Mutations in a minibinder against the heme-degrading monooxygenase HmoB

A glutamate on a surface loop lent its negative charge to a site otherwise marked by aromatic side chains and small strand residues. The site belonged to the target, HmoB from Oceanobacillus, and the binder was a helical protein of 89 residues. Nothing was measured in the laboratory: all structures and outcomes were computed.

Target sequence: MKAYMTSGTIDYLLKMEEKYKAIDFFFIISSEGAIAFYEGTSEKVFASGREFDVLKSVGNIQEHGYVIMNHIPVSEDSHATFEYRMKHSSSGIETMSGFQAMRLLKQTDSNMFVVFTQWASKDDFNNWTQSDHFKQAHKEQQAKKPGYIMERPFIITGTMYEEDN

Starting binder sequence: MDRERRRELEEELAYLREKIESDDDPFNAYRYMAVARPYFEQFAPGRLDLFREYERRMNRPYDDEEEMVRVVLEVAREFAREVLRIIRE

This is the structural model for those sequences.
Amino acid sequence: MKAYMTSGTIDYLLKMEEKYKAIDFFFIISSEGAIAFYEGTSEKVFASGREFDVLKSVGNIQEHGYVIMNHIPVSEDSHATFEYRMKHSSSGIETMSGFQAMRLLKQTDSNMFVVFTQWASKDDFNNWTQSDHFKQAHKEQQAKKPGYIMERPFIITGTMYEEDN
Amino acid sequence: MDRERRRELEEELAYLREKIESDDDPFNAYRYMAVARPYFEQFAPGRLDLFREYERRMNRPYDDEEEMVRVVLEVAREFAREVLRIIRE
Repeated sequence: MKAYMTSGTIDYLLKMEEKYKAIDFFFIISSEGAIAFYEGTSEKVFASGREFDVLKSVGNIQEHGYVIMNHIPVSEDSHATFEYRMKHSSSGIETMSGFQAMRLLKQTDSNMFVVFTQWASKDDFNNWTQSDHFKQAHKEQQAKKPGYIMERPFIITGTMYEEDN
Repeated sequence: MDRERRRELEEELAYLREKIESDDDPFNAYRYMAVARPYFEQFAPGRLDLFREYERRMNRPYDDEEEMVRVVLEVAREFAREVLRIIRE
């Protein structure tokens, strides 16, 4: 199963929804611009952007909420171990109040993994970060960085775009 | 603390500058701006108007994807050259 993201201005990205009515797009507003996201077996409709393999899927992505996308570069020799650990996670994130969805994404032709999580509110995410469940998840997300790659882990946060806002 | 933070931001900006030169993904342009914002706010506040001008140029309306991709990357590449000059001051 595939997922796709592209970045742009929200006004432009909303035009994609009109152009591709068969695709369920999600739009995320961040301090770094807007992100359009969709998943499934549809071919890539974005002219640019990122393509991912969906390695784990928990819950249903909602059209509201707070989104965290944790970008974790993992050395090539650790990909299989990292994927296995994340798929068999004992963190219990799905039991946390306000949890809505999680996706483990692997960017194609890249060392980058993205852990996508969606919460009913920013406060729900903050409560998660203070929990023992989070400590276990943080430990599981530790990865051997590629020694020859300068890319650093980073987090993108955002809020789901709601049309009637 | 400030010295280390400044160096970390400058290193990230250098990495992302290479990415936007070699890659046609607007994601890298927006990542560049995201890292540049705290750099300007904390270490070059006298140049914050420059940052906001380039941010405005990127966030204009676009009619099609090819135009958006081209302009966003061109603006980010131009801004990255300006930022490099500021860092070397």

In the starting model, the binder's second helix lay across the target's strands and the loop bearing Glu32. Its first helix reached target Glu151 and Arg152, and its fourth met target Tyr12. Each mutant carried one binder mutation added to the best design so far, initially the starting sequence.

(1) Ala34Gln altered a second-helix residue that rested against target Glu32. The mutation was predicted to favor binding and was carried forward. Glutamine kept that contact and hydrogen-bonded to target Ser30, while binder Met33, Arg37 and Glu55 came near Glu32, Arg37 forming a salt bridge. A longer, neutral polar side chain probably suited this loop by reaching partners that a methyl group could not.

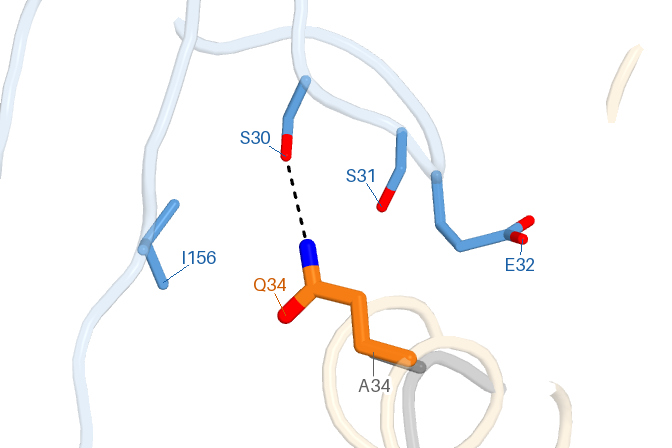
Ala34Gln beside target Ser30, Ser31, Glu32 and Ile156, with the old side chain in gray, the new one in orange and target residues in blue. These views use one predicted model apiece and draw its polar contacts as dashes; the text follows the consensus of the predictions, so the two can differ.

(2) Gln34Arg replaced the glutamine touching target Ser30 and Glu32. When it was modeled, the complex was strongly destabilized. Arginine lay against Glu32 without forming a salt bridge, the Ser30 hydrogen bond disappeared, and binder Met33 left Glu32. The position may have accommodated an amide but not a longer, charged group.

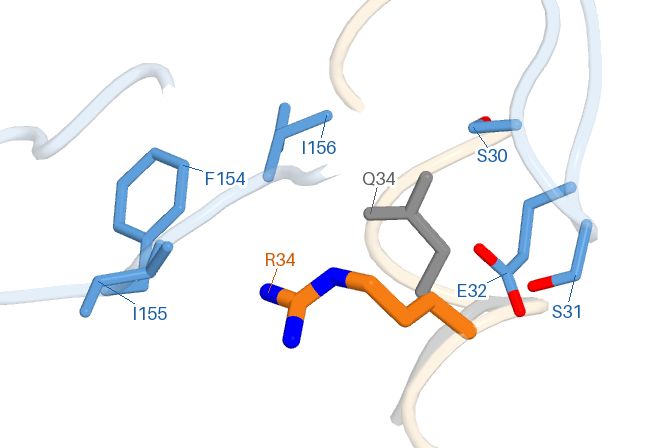
Gln34Arg with target Ser30 to Glu32 and Phe154 to Ile156.

(3) Arg31Lys changed a second-helix residue lying on target Phe154. With this mutation, predicted binding was greatly weakened. The binder could no longer be placed reliably. Since lysine preserved the charge, arginine's flat guanidinium group, well suited to lying against an aromatic ring, was probably what mattered.

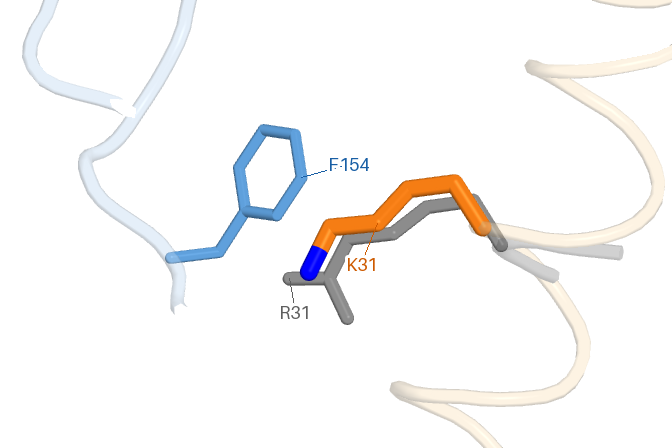
Arg31Lys next to target Phe154.

(4) Phe27Tyr added a hydroxyl to a second-helix ring nestled against target Arg50, Phe154 and Ile156. Per the model, it probably lowered affinity sharply. No dependable binding mode emerged. This largely nonpolar patch may have offered the hydroxyl neither room nor a hydrogen-bonding partner.

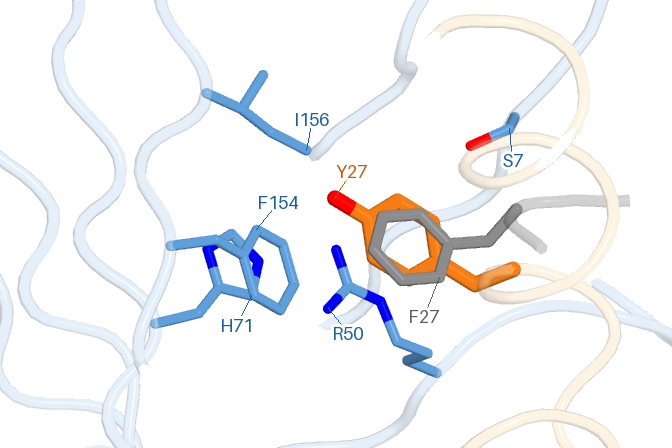
Phe27Tyr among target Ser7, Arg50, His71, Phe154 and Ile156.

(5) Met68Trp replaced a fourth-helix residue that contacted target Gly8 and Tyr12. The mutant was expected to bind far less tightly than the best design so far. Its position on the target was uncertain. A rigid indole was probably too bulky for a space that flexible methionine could fill.

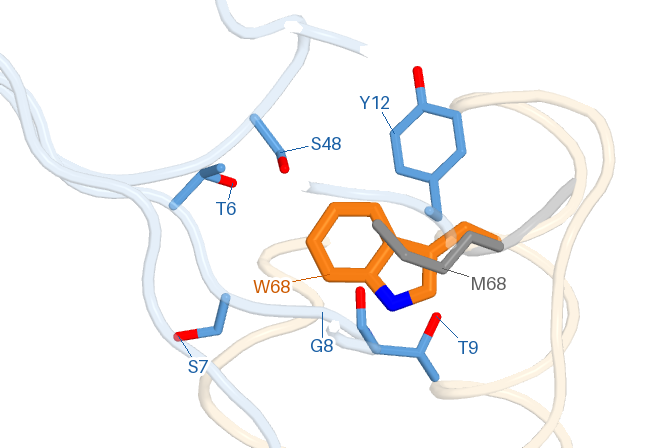
Met68Trp, laid onto the earlier design's pose, with target Thr6 to Thr9, Tyr12 and Ser48.

(6) Glu12Pro changed a first-helix residue that only grazed target Arg152. The mutation was predicted to disfavor binding strongly. The binder adopted a different pose, with proline just brushing target Ser7 and Tyr12. Proline lacks the backbone NH needed within a helix, so distortion of the binder was a plausible cause.

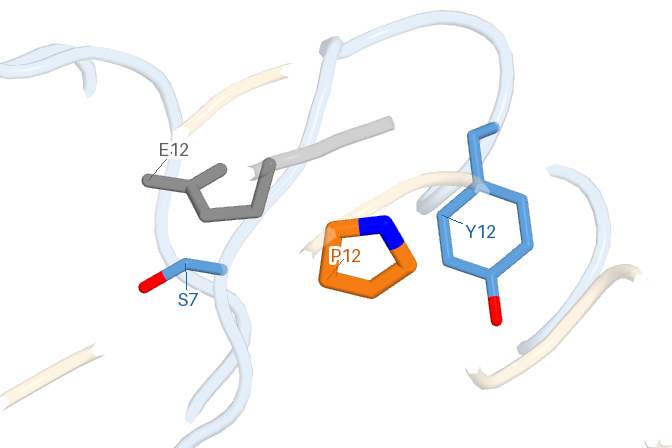
Glu12Pro near target Ser7 and Tyr12, with the old binder laid onto the new pose.

(7) Tyr30Ile replaced a second-helix ring spanning target Ser7, Gly8, Glu32 and Gly33. In the model, the complex was greatly destabilized. Isoleucine kept the other contacts but missed Gly8. Binder Pro26 and Phe27 gained contacts with target Ser7 and His71, respectively, and binder Gln34 switched from target Ser30 to the backbone of Ile155. Glycines leave the backbone exposed, and a broad ring probably covered it better than a short, branched chain.

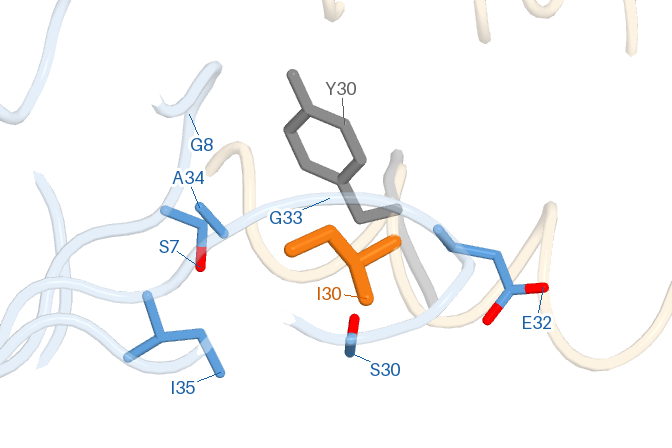
Tyr30Ile with target Ser7, Gly8, Ser30 and Glu32 to Ile35.

(8) Tyr30Arg exchanged the same ring, over target Ser7, Gly8, Glu32 and Gly33, for a positive side chain. Once it was introduced, computed binding was much weaker. No trustworthy placement was found. Any attraction to Glu32 apparently could not replace the ring's fit.

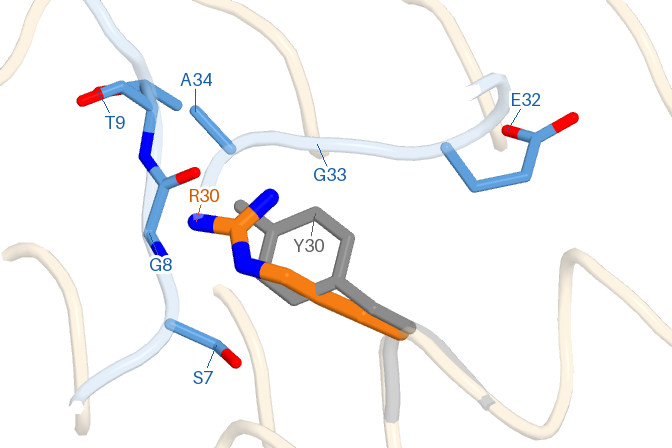
Tyr30Arg, laid onto the earlier design's pose, with target Ser7 to Thr9 and Glu32 to Ala34.

(9) Glu12Val altered the first-helix glutamate at the fringe of target Arg152. According to the model, affinity probably fell steeply. The binder's orientation was left unresolved. Branched valine suits helices less well than glutamate and also removed a negative charge near Arg152, either of which could have contributed.

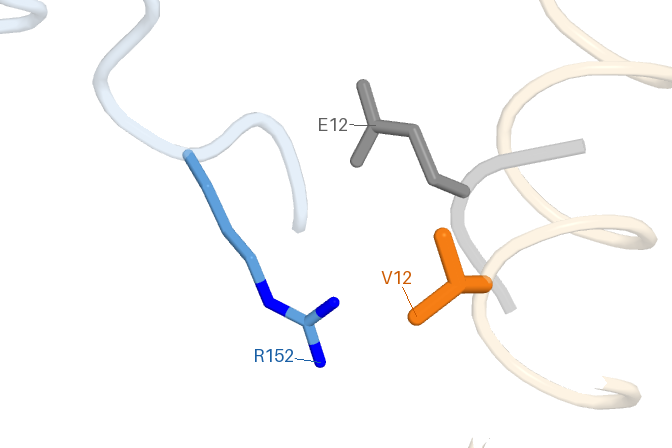
Glu12Val, laid onto the earlier design's pose, near target Arg152.

(10) Arg60Asn changed a loop residue in marginal contact with target Thr9. This mutant was expected to bind much less tightly. Asparagine touched Thr9 just as lightly, binder Gln34 traded target Ser30 for the Ile155 backbone, and binder Glu65 gained a hydrogen bond to target Tyr12. These contacts did not explain the loss.

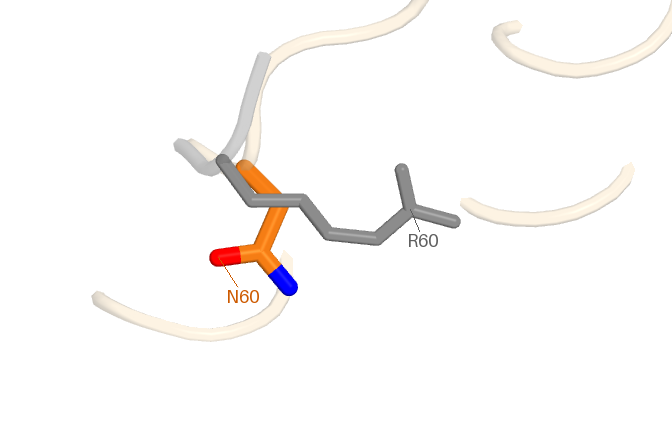
Arg60Asn, with no target residue close enough to be drawn.

(11) Glu55Arg reversed the charge of a third-helix residue close to target Glu32. The mutation was predicted to favor binding and joined Ala34Gln in the best design so far. Arginine formed a salt bridge with Glu32 and a hydrogen bond to the backbone of target Ser31. Binder Asn59 gained contacts with target Thr9 and the Glu32 backbone, although binder Gln34 released Ser30 and Glu32. Turning repulsion into attraction was the likely benefit.

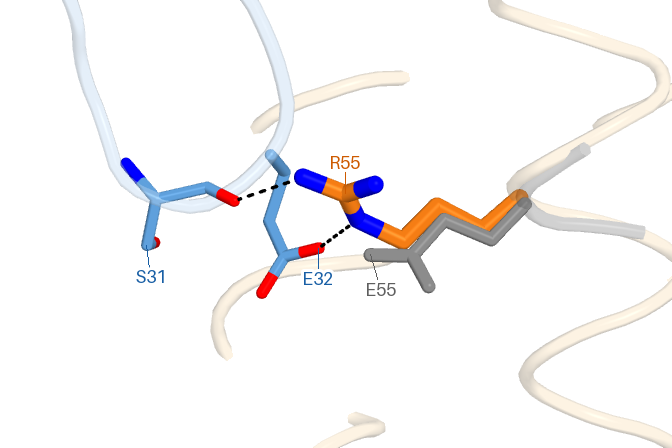
Glu55Arg facing target Ser31 and Glu32.

(12) Tyr30Gln put an amide in place of the ring covering target Ser7, Gly8, Glu32 and Gly33. The modeled complex was destabilized. Glutamine hydrogen-bonded to target Ser7 and the backbone of target Ala34, but no longer touched Gly8 or Glu32, and binder Asn59 lost its contacts. As with isoleucine and arginine, the missing ring was the probable cause, and new hydrogen bonds did not make up for it.

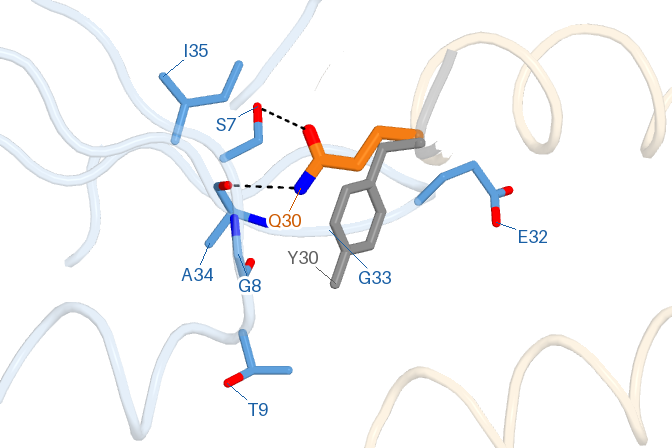
Tyr30Gln with target Ser7 to Thr9 and Glu32 to Ile35.

(13) Arg37Pro replaced a second-helix residue salt-bridged to target Glu32. Predicted binding was left essentially unchanged, and the mutation was not retained. Proline made no lasting target contact. Binder Arg55 and Asn59 lost their hydrogen bonds to the target backbone, while binder Pro26 and Phe27 gained contacts with Ser7 and His71. The Arg37 bridge may have been dispensable because Arg55 still paired with Glu32.

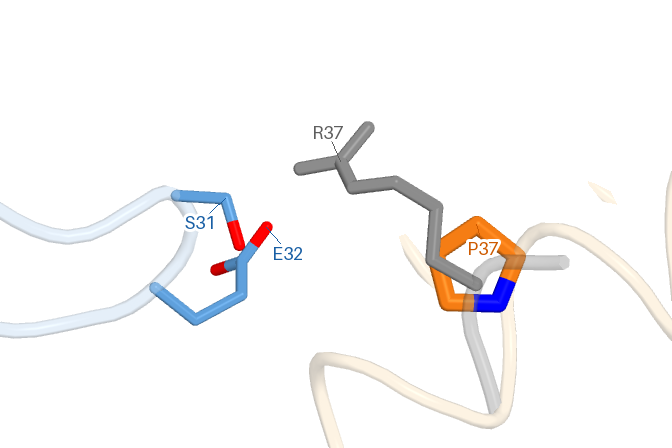
Arg37Pro beside target Ser31 and Glu32.

(14) Glu12Ser shortened the first-helix side chain that skimmed target Arg152. Per the model, it probably reduced affinity by a large margin. The pose shifted, leaving serine in faint contact with target Ser7 and Ser48, and binder Asn59 left target Thr9. Proline, valine and serine all lack glutamate's charge and favor helices less, so either property might explain a sensitivity that direct contacts did not.

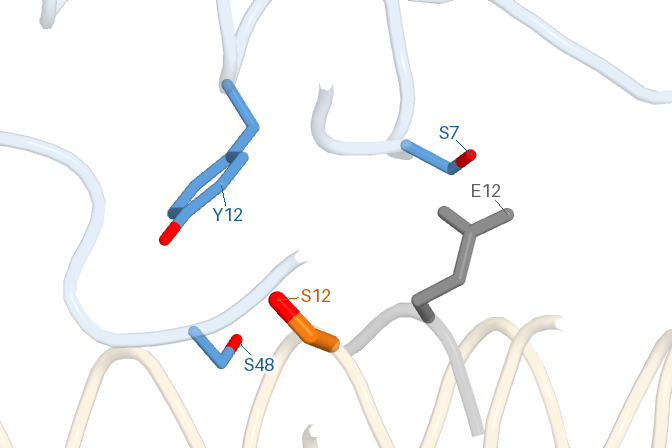
Glu12Ser near target Ser7, Tyr12 and Ser48, with the old binder laid onto the new pose.

(15) Ser22Thr added a methyl group to a first-helix residue with no persistent target contact. The mutant was expected to bind about as well as the best design so far and was not kept. Threonine also stayed clear of the target, which probably accounted for the tolerance.

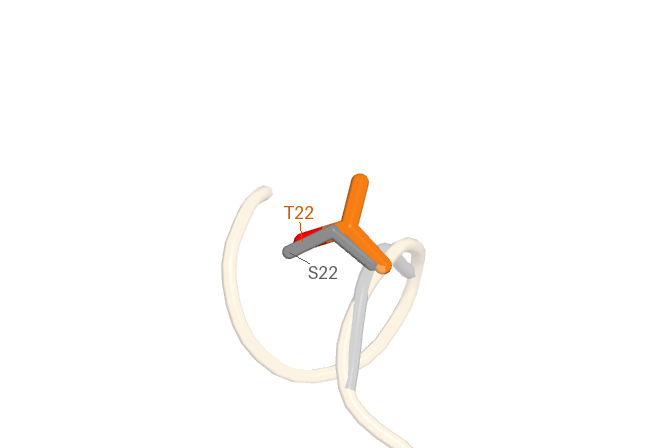
Ser22Thr, with no target residue near enough to be shown.

(16) Met68Ile replaced the fourth-helix methionine resting on target Gly8 and Tyr12. The mutation was predicted to disfavor binding strongly. Isoleucine touched the same residues, but binder Asn59 lost its hydrogen bond to the Glu32 backbone of the target. Together with tryptophan, this suggested that the spot required a slender, flexible chain as well as hydrophobicity.

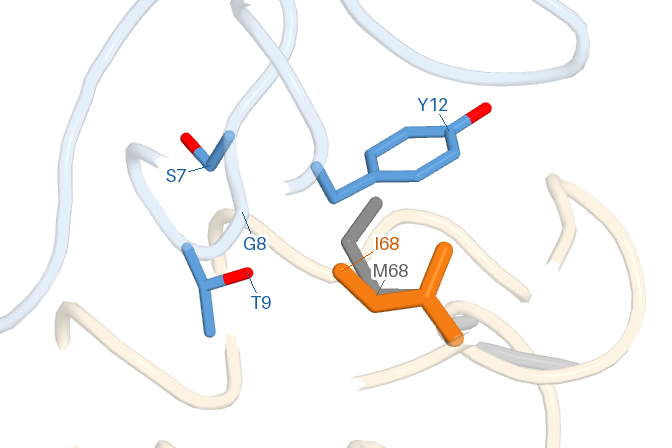
Met68Ile with target Ser7 to Thr9 and Tyr12.

(17) Asp24Pro changed a residue in the loop before the second helix that lightly touched target Ser48. The modeled complex was stabilized, and the mutation was kept. Proline itself made no steady contact. Binder Asp25 exchanged its packing on target Gly49 for a hydrogen bond to that residue's backbone, Pro26 met target Ser7, and binder Arg31 formed a salt bridge with target Glu151. Proline may have stiffened the loop in a shape that positioned these neighbors well.

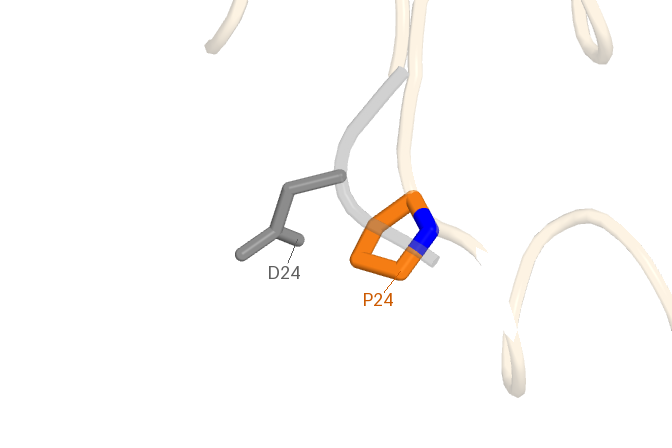
Asp24Pro, with no target residue within drawing range.

The best design overall was Asp24Pro + Ala34Gln + Glu55Arg. It was predicted to bind far better than the starting design, and its interface was modeled with confidence.

Final binder sequence: MDRERRRELEEELAYLREKIESDPDPFNAYRYMQVARPYFEQFAPGRLDLFREYRRRMNRPYDDEEEMVRVVLEVAREFAREVLRIIRE

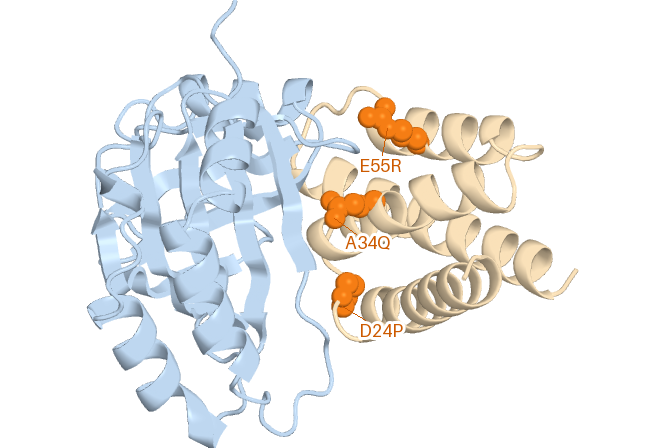
The whole final complex, with the target in pale blue, the binder in pale orange and the side chains that differ from the start as orange spheres.

The predictions favored a core of closely fitted binder side chains: phenylalanine at 27 against target Arg50, Phe154 and Ile156; tyrosine at 30 over target Ser7, Gly8, Glu32 and Gly33; arginine at 31 on target Phe154 and Glu151; and methionine at 68 against target Gly8 and Tyr12. Binder Tyr15, Tyr62, Asp63 and Glu65 also contacted the target in the final model, but were never varied.

Around that core, the predictions favored arginine at binder position 55 to pair with target Glu32, a neutral glutamine at 34, which finally hydrogen-bonded to the backbone of target Ile155, and proline at loop position 24. Positions 22 and 37 tolerated the substitutions tried. The predictions argued against a negative charge at 55, arginine at 34, and even conservative changes in the core, such as tyrosine at 27 or lysine at 31. They also favored retaining binder Glu12 and Arg60, although both made only slight contact with the target.